A site built from strand edges, loops and exposed hydrocarbon poses a double chemical problem: a binder must cover nonpolar side chains while supplying hydrogen-bond partners for the polar groups it shields from water. Here that site belongs to a TNase-like domain-containing protein from Alphaproteobacteria, and the binder is an 80-residue minibinder. Every complex is a computed model, and every outcome is a prediction rather than a measurement.

Target sequence: MNISMRYFSILVVVSFSIFSFKYGFWSEASEASDSKIDTRAVSVLKGTITHVRDGDTFEINGIPVRISALDCAENSTPEGKKITRFAKKFLGKQAVCELTGAATYDRVVGYCSIEGKDFARTMMNETSCKLWAKYDVWDRY

Starting binder: MEKEFYLRLLDPETDEIIAEGNAIVLVGTDGQRVLIFKPDDQKEAQHIPPENSNYLFEAFTDKGAEIFDLADEAMDWVLQ

Co-folded model of the target and the binder:
Amino acid sequence: MNISMRYFSILVVVSFSIFSFKYGFWSEASEASDSKIDTRAVSVLKGTITHVRDGDTFEINGIPVRISALDCAENSTPEGKKITRFAKKFLGKQAVCELTGAATYDRVVGYCSIEGKDFARTMMNETSCKLWAKYDVWDRY
Amino acid sequence: MEKEFYLRLLDPETDEIIAEGNAIVLVGTDGQRVLIFKPDDQKEAQHIPPENSNYLFEAFTDKGAEIFDLADEAMDWVLQ
């Protein structure tokens, strides 16, 4: 129960046979309905980079991860192909991804480090990939 | 490997449907699993951690329907 009582105001109570005791207005249903899905735990996905889809998406042991806050040109473009070639240098390396709880289609979204080095920052420093600040949900860049 | 199914998240105390929609289990080559859930009433999908126990998980597959206390247990059953 999270009535929270830190919440309630007290009305004046006078001595009579009917007592008003200190109640806040109780609205259990409205408290519960404010949060439909609770996924507060941070999950970590780690393993080997087995495939690079493009500059901001790779697969860890076959599980696709979209890199949070990173915006790279699509692989269908010449610039995207250059970026993807650079990202493929990380194939076979160990990655550790902190998953944000967001997902798109068949991909989870996360912040990833490769051998202790932040991947998104590496891509922004070494390629034309850019920060997508709106999706930097943990304010890391 | 991936396995699609229908999922309901139920309130553990009331059995009320909190959310329902299509879900997918992704299984890595090392056996790691992720659960992606797309509630019918939301545009965006989300990842549900395997240790999540905030809801009852009612999974619907061609075998029928079963209810679990953990997301990980629901994924185990779906993958059987």
């Amino acid at each position: 129960m999270n009535i929270s009582m830190r919440y309630f105001s007290i009305l004046v109570v006078v001595s009579f046979s009917i007592f008003s005791f200190k109640y806040g207005f109780w609205s259990e249903a409205s408290e519960a309905s404010d949060s439909k899905i609770d996924t507060r735990a941070v999950s970590v996905l780690k393993g080997t980079i087995t495939h690079v889809r493009d500059g901001d998406t790779f697969e860890i042991n076959g599980i696709p991860v979209r890199i949070s806050a990173l915006d790279c040109a699509e692989n269908s473009t010449p610039e995207g192909k250059k970026i993807t070639r650079f990202a493929k240098k990380f194939l076979g390396k160990q990655a550790v991804c902190e998953l944000t709880g967001a997902a798109t289609y068949d991909r989870v979204v996360g912040y990833c480090s490769i051998e202790g080095k932040d991947f998104a920052r590496t891509m922004m420093n070494e390629t034309s990939c850019k920060l997508w600040a709106k999706y930097d949900v943990w304010d890391r860049y | 490997m991936e396995k699609e199914f229908y999922l309901r998240l139920l309130d553990p105390e009331t059995d009320e449907i909190i959310a329902e929609g299509n879900a997918i289990v992704l299984v890595g080559t090392d056996g790691q699993r992720v659960l992606i859930f797309k509630p019918d009433d939301q545009k965006e999908a989300q990842h549900i951690p395997p240790e999540n126990s905030n809801y009852l998980f009612e999974a619907f597959t061609d075998k029928g329907a079963e209810i679990f206390d953990l997301a990980d247990e629901a994924m185990d059953w779906v993958l059987q």

Each variant is made from, and compared with, the baseline, meaning the best design so far. Target residues are always labeled as such; all others are the binder's.

## Variant 1

What does I24K/A45R do to the starting design? It ranks higher and becomes the baseline. Loop residue A45 lies against target A103 and shares a backbone hydrogen bond with it. R45 keeps both interactions and reaches target Y105, plausibly because a long side chain can lie along the ring. The pose shifts, and I36 leaves target R107. Position 24, in strand 2, has no stable contact before or after, though a contribution cannot be excluded.

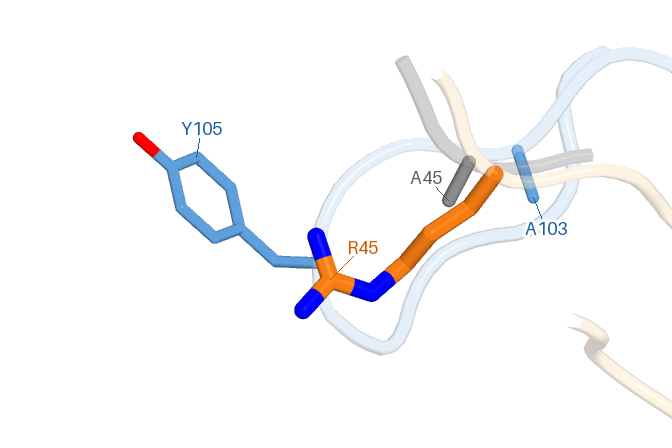
A45R beside target A103 and Y105, with the old side chain gray, the new one orange and target residues blue. Only one of the repeated predictions is pictured each time, with dashes for its possible hydrogen bonds; the discussion ignores those that don't recur across predictions.

## Variant 2

How do the loop substitutions P49T/N52S fare? The variant ranks lower. P49 rests against target S43, whereas T49 only grazes target A41 and S43. S52 loses the hydrogen bond from N52 to the backbone of target D38. Either loss could matter.

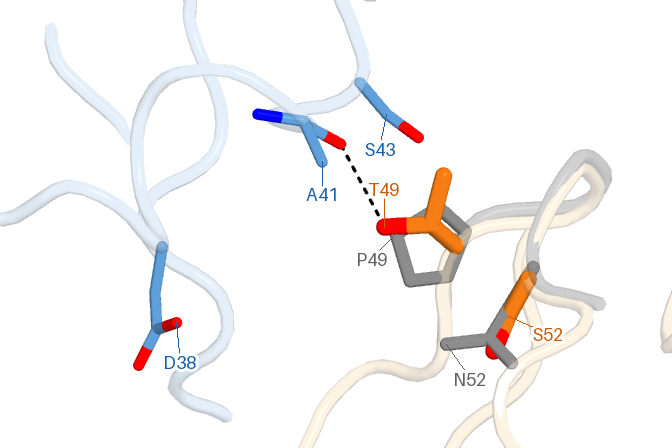
P49T/N52S with target D38, A41 and S43.

## Variant 3

What follows from V34I/H47I, in strands 3 and 4? The predicted effect is negative. I34 keeps target I63 and V108 and adds target L45. Like histidine, I47 contacts target L99, G101 and V108 and bonds to the glycine's backbone. However, I36 loses target V108, so the new branched side chains may disturb nearby packing.

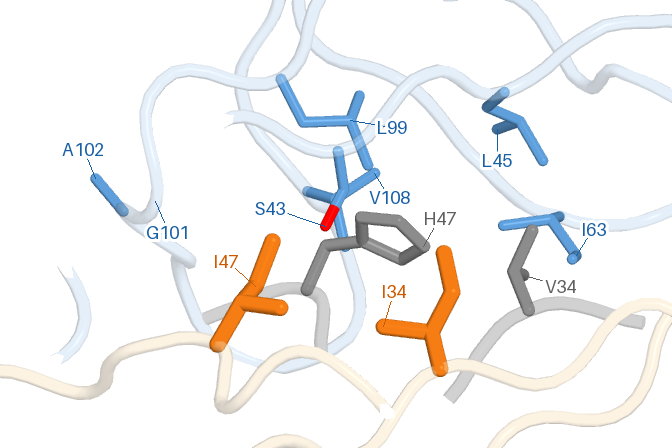
V34I/H47I with target L45, I63, L99, G101 and V108.

## Variant 4

Where does Q32E/H47Y rank? Far lower, and without a reliable pose. In the baseline, Q32 of strand 3 lies on target L45 and hydrogen-bonds to the backbone of target K46. Glutamate lacks the amide's donor group, a possible cause, although this pair alone cannot separate it from H47Y.

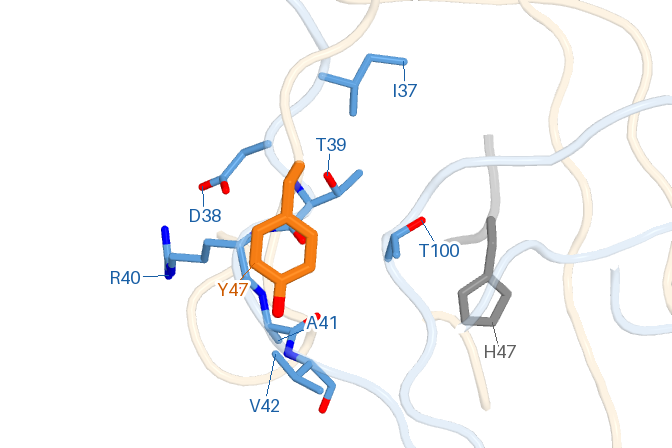
H47Y, laid onto the earlier design's pose, with target I37 through V42 and T100.

## Variant 5

And L9M/Q46I/H47Y? Its rank is about unchanged. M9, in strand 1, firms up a marginal contact with target I37, which position 46 in strand 4 continues to touch. Y47 preserves histidine's contacts and adds a hydrogen bond to target S43. Tyrosine thus seems acceptable, pointing suspicion at Q32E in variant 4. The baseline stays.

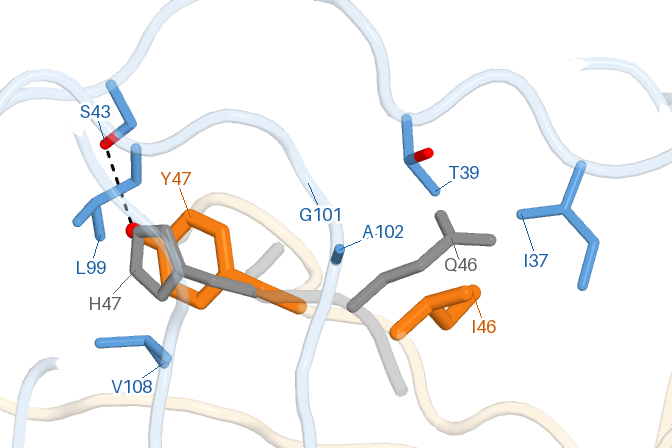
Q46I/H47Y with target I37, S43, L99, G101 and V108.

## Variant 6

What is the effect of I36Y/P49S/E51F? It is predicted to be very harmful. In strand 3, Y36 retains isoleucine's contacts with target A103, D106 and V108 and bonds to the aspartate's backbone. L26 and R45 gain interactions too, but V34 loses target V108, and R45 stops packing against target Y105. In the loop, S49 only brushes target V42 and S43, and F51 has no lasting contact. The ring at 36 may displace its neighbors.

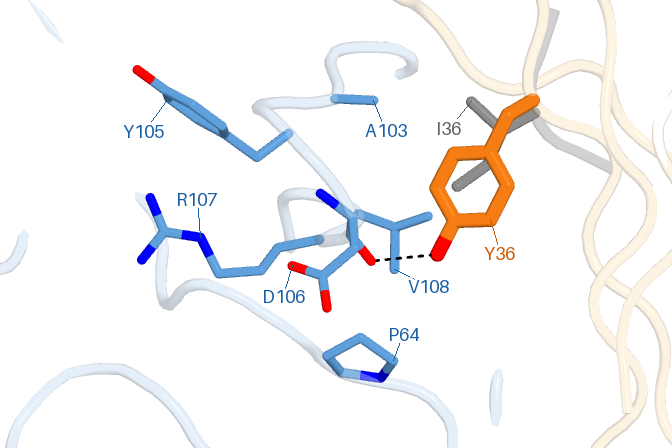
I36Y with target A103, Y105, D106 and V108.

## Variant 7

How does Q32R/H47R compare? It ranks far lower, with no dependable pose from which to read contacts. Both original residues combine packing with a hydrogen bond to target backbone. Long, charged arginines may suit the nonpolar surfaces around target L45 and L99 poorly.

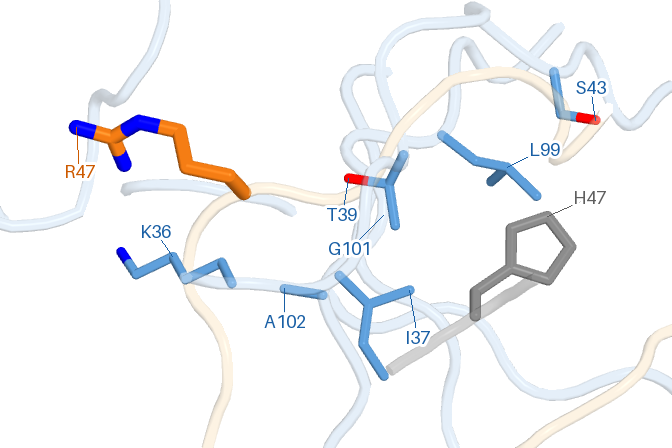
H47R, laid onto the earlier design's pose, with target S43, L99 and G101.

## Variant 8

Does E51D/N54L change the ranking? Hardly: these loop substitutions are predicted to be harmless, and are not carried forward. D51 gives up faint contacts with target V42 and S43. L54 replaces a hydrogen bond to target D38 with packing against it, suggesting that this bond is dispensable.

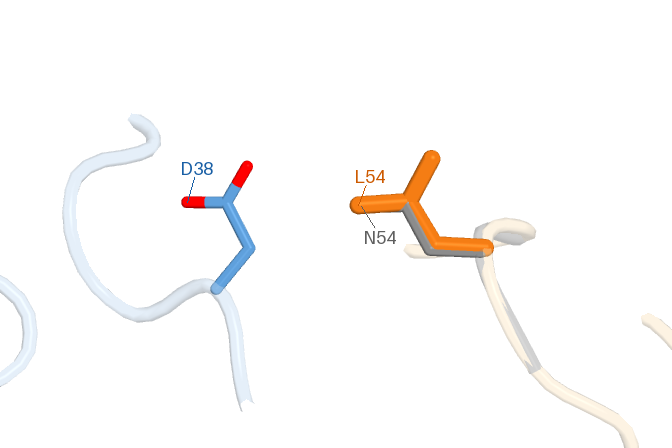
N54L beside target D38, with the old binder laid onto the new pose.

## Variant 9

What happens with D30Y/I36R? The predicted effect is strongly negative, and the binder's placement becomes uncertain. In the baseline, loop residue D30 touches target N61, while I36 covers target A103, D106 and V108. Bulk at the first site or charge at the largely nonpolar second could be responsible.

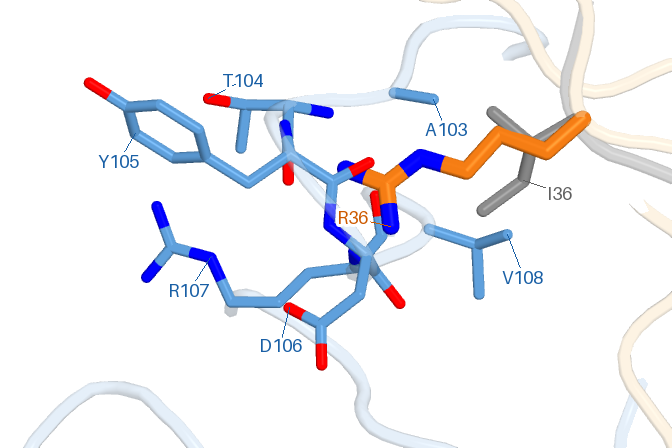
I36R, laid onto the earlier design's pose, with target A103 through V108.

## Variant 10

How do two leucines, Q46L/N52L, perform? The variant ranks higher and is the new baseline. L46 keeps glutamine's contact with target I37 and adds target T39. L52 surrenders the bond to the backbone of target D38 and only skims that region. Meanwhile P39 gains target I37, and P49 gains target T39. Broader packing may outweigh the lost bond, though neither substitution is tested alone.

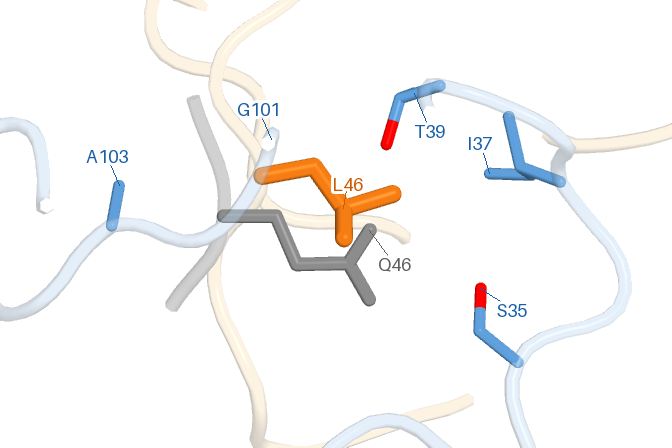
Q46L with target S35, I37, T39, G101 and A103.

## Variant 11

What does R45Y/H47Q/E73D bring? A lower rank. Y45 keeps arginine's contacts and adds target T104. Q47 gains target V42 and a hydrogen bond to target S43 but loses target V108. Helix position 73 still has no stable contact. As the pose shifts, K24 reaches target Y105, while A19, L26 and I36 each lose a partner. Together with the earlier variants, this hints that position 47 prefers an aromatic ring.

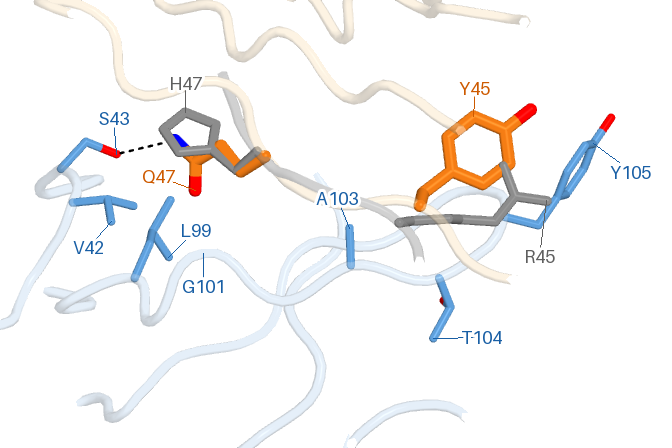
R45Y/H47Q with target V42, S43, T104 and Y105, the old binder laid onto the new pose.

## Variant 12

Where does A19L/I36Y land? It ranks far lower. Y36 again bonds to the backbone of target D106, and also touches target R107. Yet L19, in strand 2, loses alanine's contact with target I37, and F37, P39 and L46 let go of that residue too. Either larger side chain could be upsetting the fit.

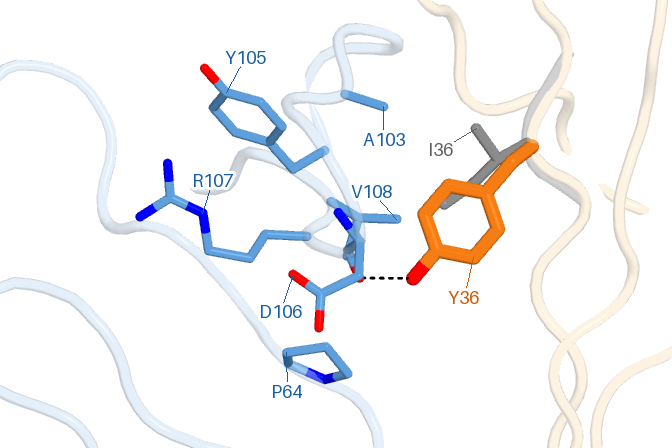
I36Y with target A103, D106, R107 and V108, the old binder laid onto the new pose.

## Variant 13

What about L26N/R45L? The predicted effect is neutral, and the baseline stands. The pose shifts, and N26 in strand 2 only grazes target P64, where leucine sits snugly. L45 reproduces arginine's backbone bond and its contacts with target A103 and Y105, suggesting that reach matters more than charge here.

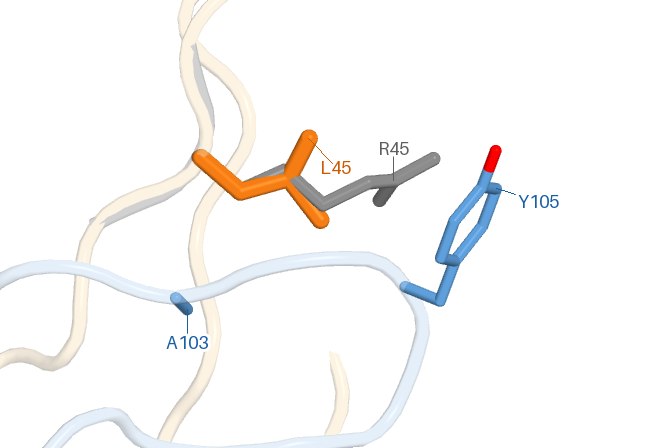
R45L with target A103 and Y105, the old binder laid onto the new pose.

## Variant 14

How does D30N/Q32V/I48M fare? It is predicted to be very harmful, and no trustworthy pose emerges. In the baseline, D30 touches target N61, and I48 in strand 4 scarcely meets target T39. Valine cannot make glutamine's side-chain bond to the backbone of target K46. All three variants altering Q32 lack a reliable pose, which implicates that position without isolating it.

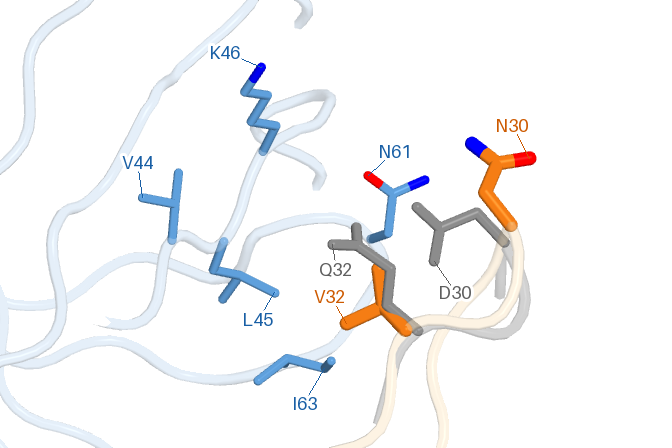
D30N/Q32V, laid onto the earlier design's pose, with target L45, K46 and N61.

## Variant 15

What results from I36V/R45L? The design ranks far lower. L45 again preserves arginine's contacts, but V36, one carbon smaller than isoleucine, makes only glancing contact with target A103, Y105 and V108. L26 also loses target P64. Since R45L is tolerated in variant 13, an underfilled site at 36 is the likelier cause.

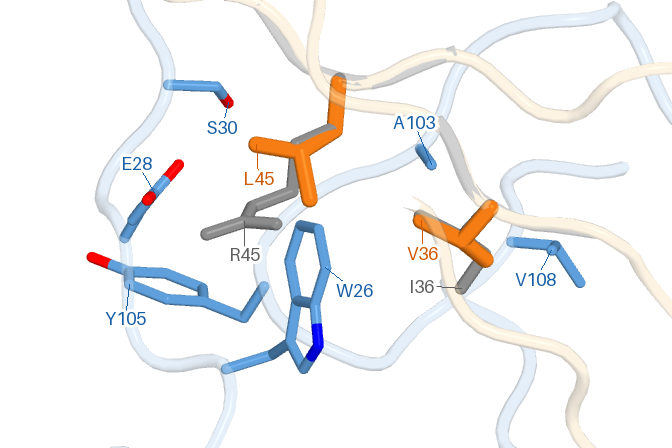
I36V/R45L with target A103, Y105 and V108, the old binder laid onto the new pose.

## Variant 16

How does D30S/I36F/P49T compare? Its predicted effect is strongly negative. S30 adds a hydrogen bond to target N61, F36 adds target R107 to isoleucine's partners, and R45 bonds to the backbone of target Y105. T49 keeps target S43 but loses target T39 and A41. These contacts do not readily explain so large a drop; shape at 36 or the loss of proline's rigidity may contribute.

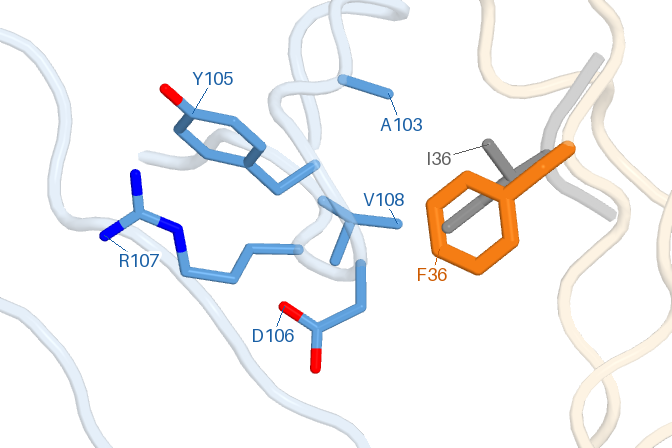
I36F with target A103, D106, R107 and V108.

## Variant 17

What does P12K/V25I/E51D do? It is predicted to be helpful and becomes the baseline. Loop position 12 and strand 2 position 25 have no stable target contact before or after, and D51 gains just a light touch on target A29. The pose shifts: H47 hydrogen-bonds to target S43 and P49 meets target V42, while A19, F37 and P39 leave target I37. The benefit may be indirect and cannot be assigned to one substitution.

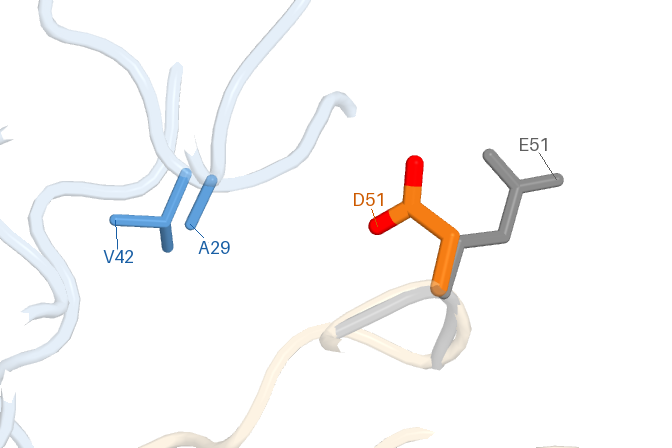
E51D with target A29 and V42, the old binder laid onto the new pose.

## The resulting design

Variant 17 is the best overall. It carries P12K/I24K/V25I/A45R/Q46L/E51D/N52L, ranks far higher than the start and has a confidently predicted interface.

Final binder: MEKEFYLRLLDKETDEIIAEGNAKILVGTDGQRVLIFKPDDQKERLHIPPDLSNYLFEAFTDKGAEIFDLADEAMDWVLQ

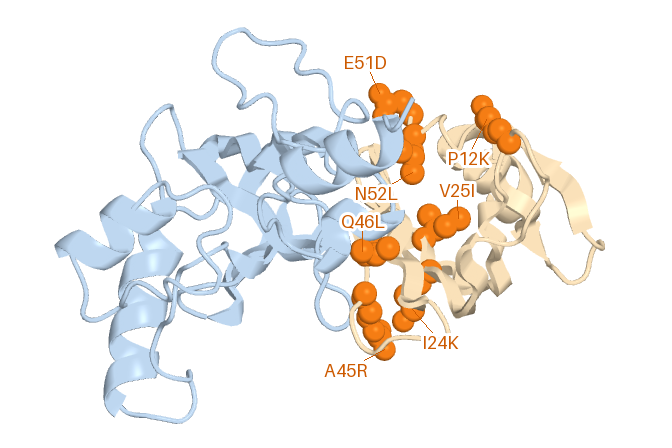
The whole final complex, with the target pale blue, the binder pale orange and side chains that differ from the start as orange spheres.

## What this target wants

The predictions favor an interface carried by strands 3 and 4, although preferences at single positions are inferred from combined substitutions. Q32 supplies a neutral amide for the backbone of target K46, and V34 covers target I63 and V108. I36 offers a medium-sized aliphatic group to target A103, D106 and V108. Position 47 appears to suit histidine or tyrosine, lying over target L99, G101 and V108. Backbone hydrogen bonds join T29, R45 and H47 to target N61, A103 and G101, respectively.

Around this center, the predictions favor arginine or leucine at 45 to reach target Y105, proline at 49, and leucine at 46, which in the final model lies against target F19 and Y23.

They disfavor replacing Q32 with a charged or short nonpolar residue, removing the ring at 47, and making I36 smaller, aromatic or charged. Added contacts alone are a poor guide, since several variants gain a hydrogen bond yet lose existing packing and rank lower.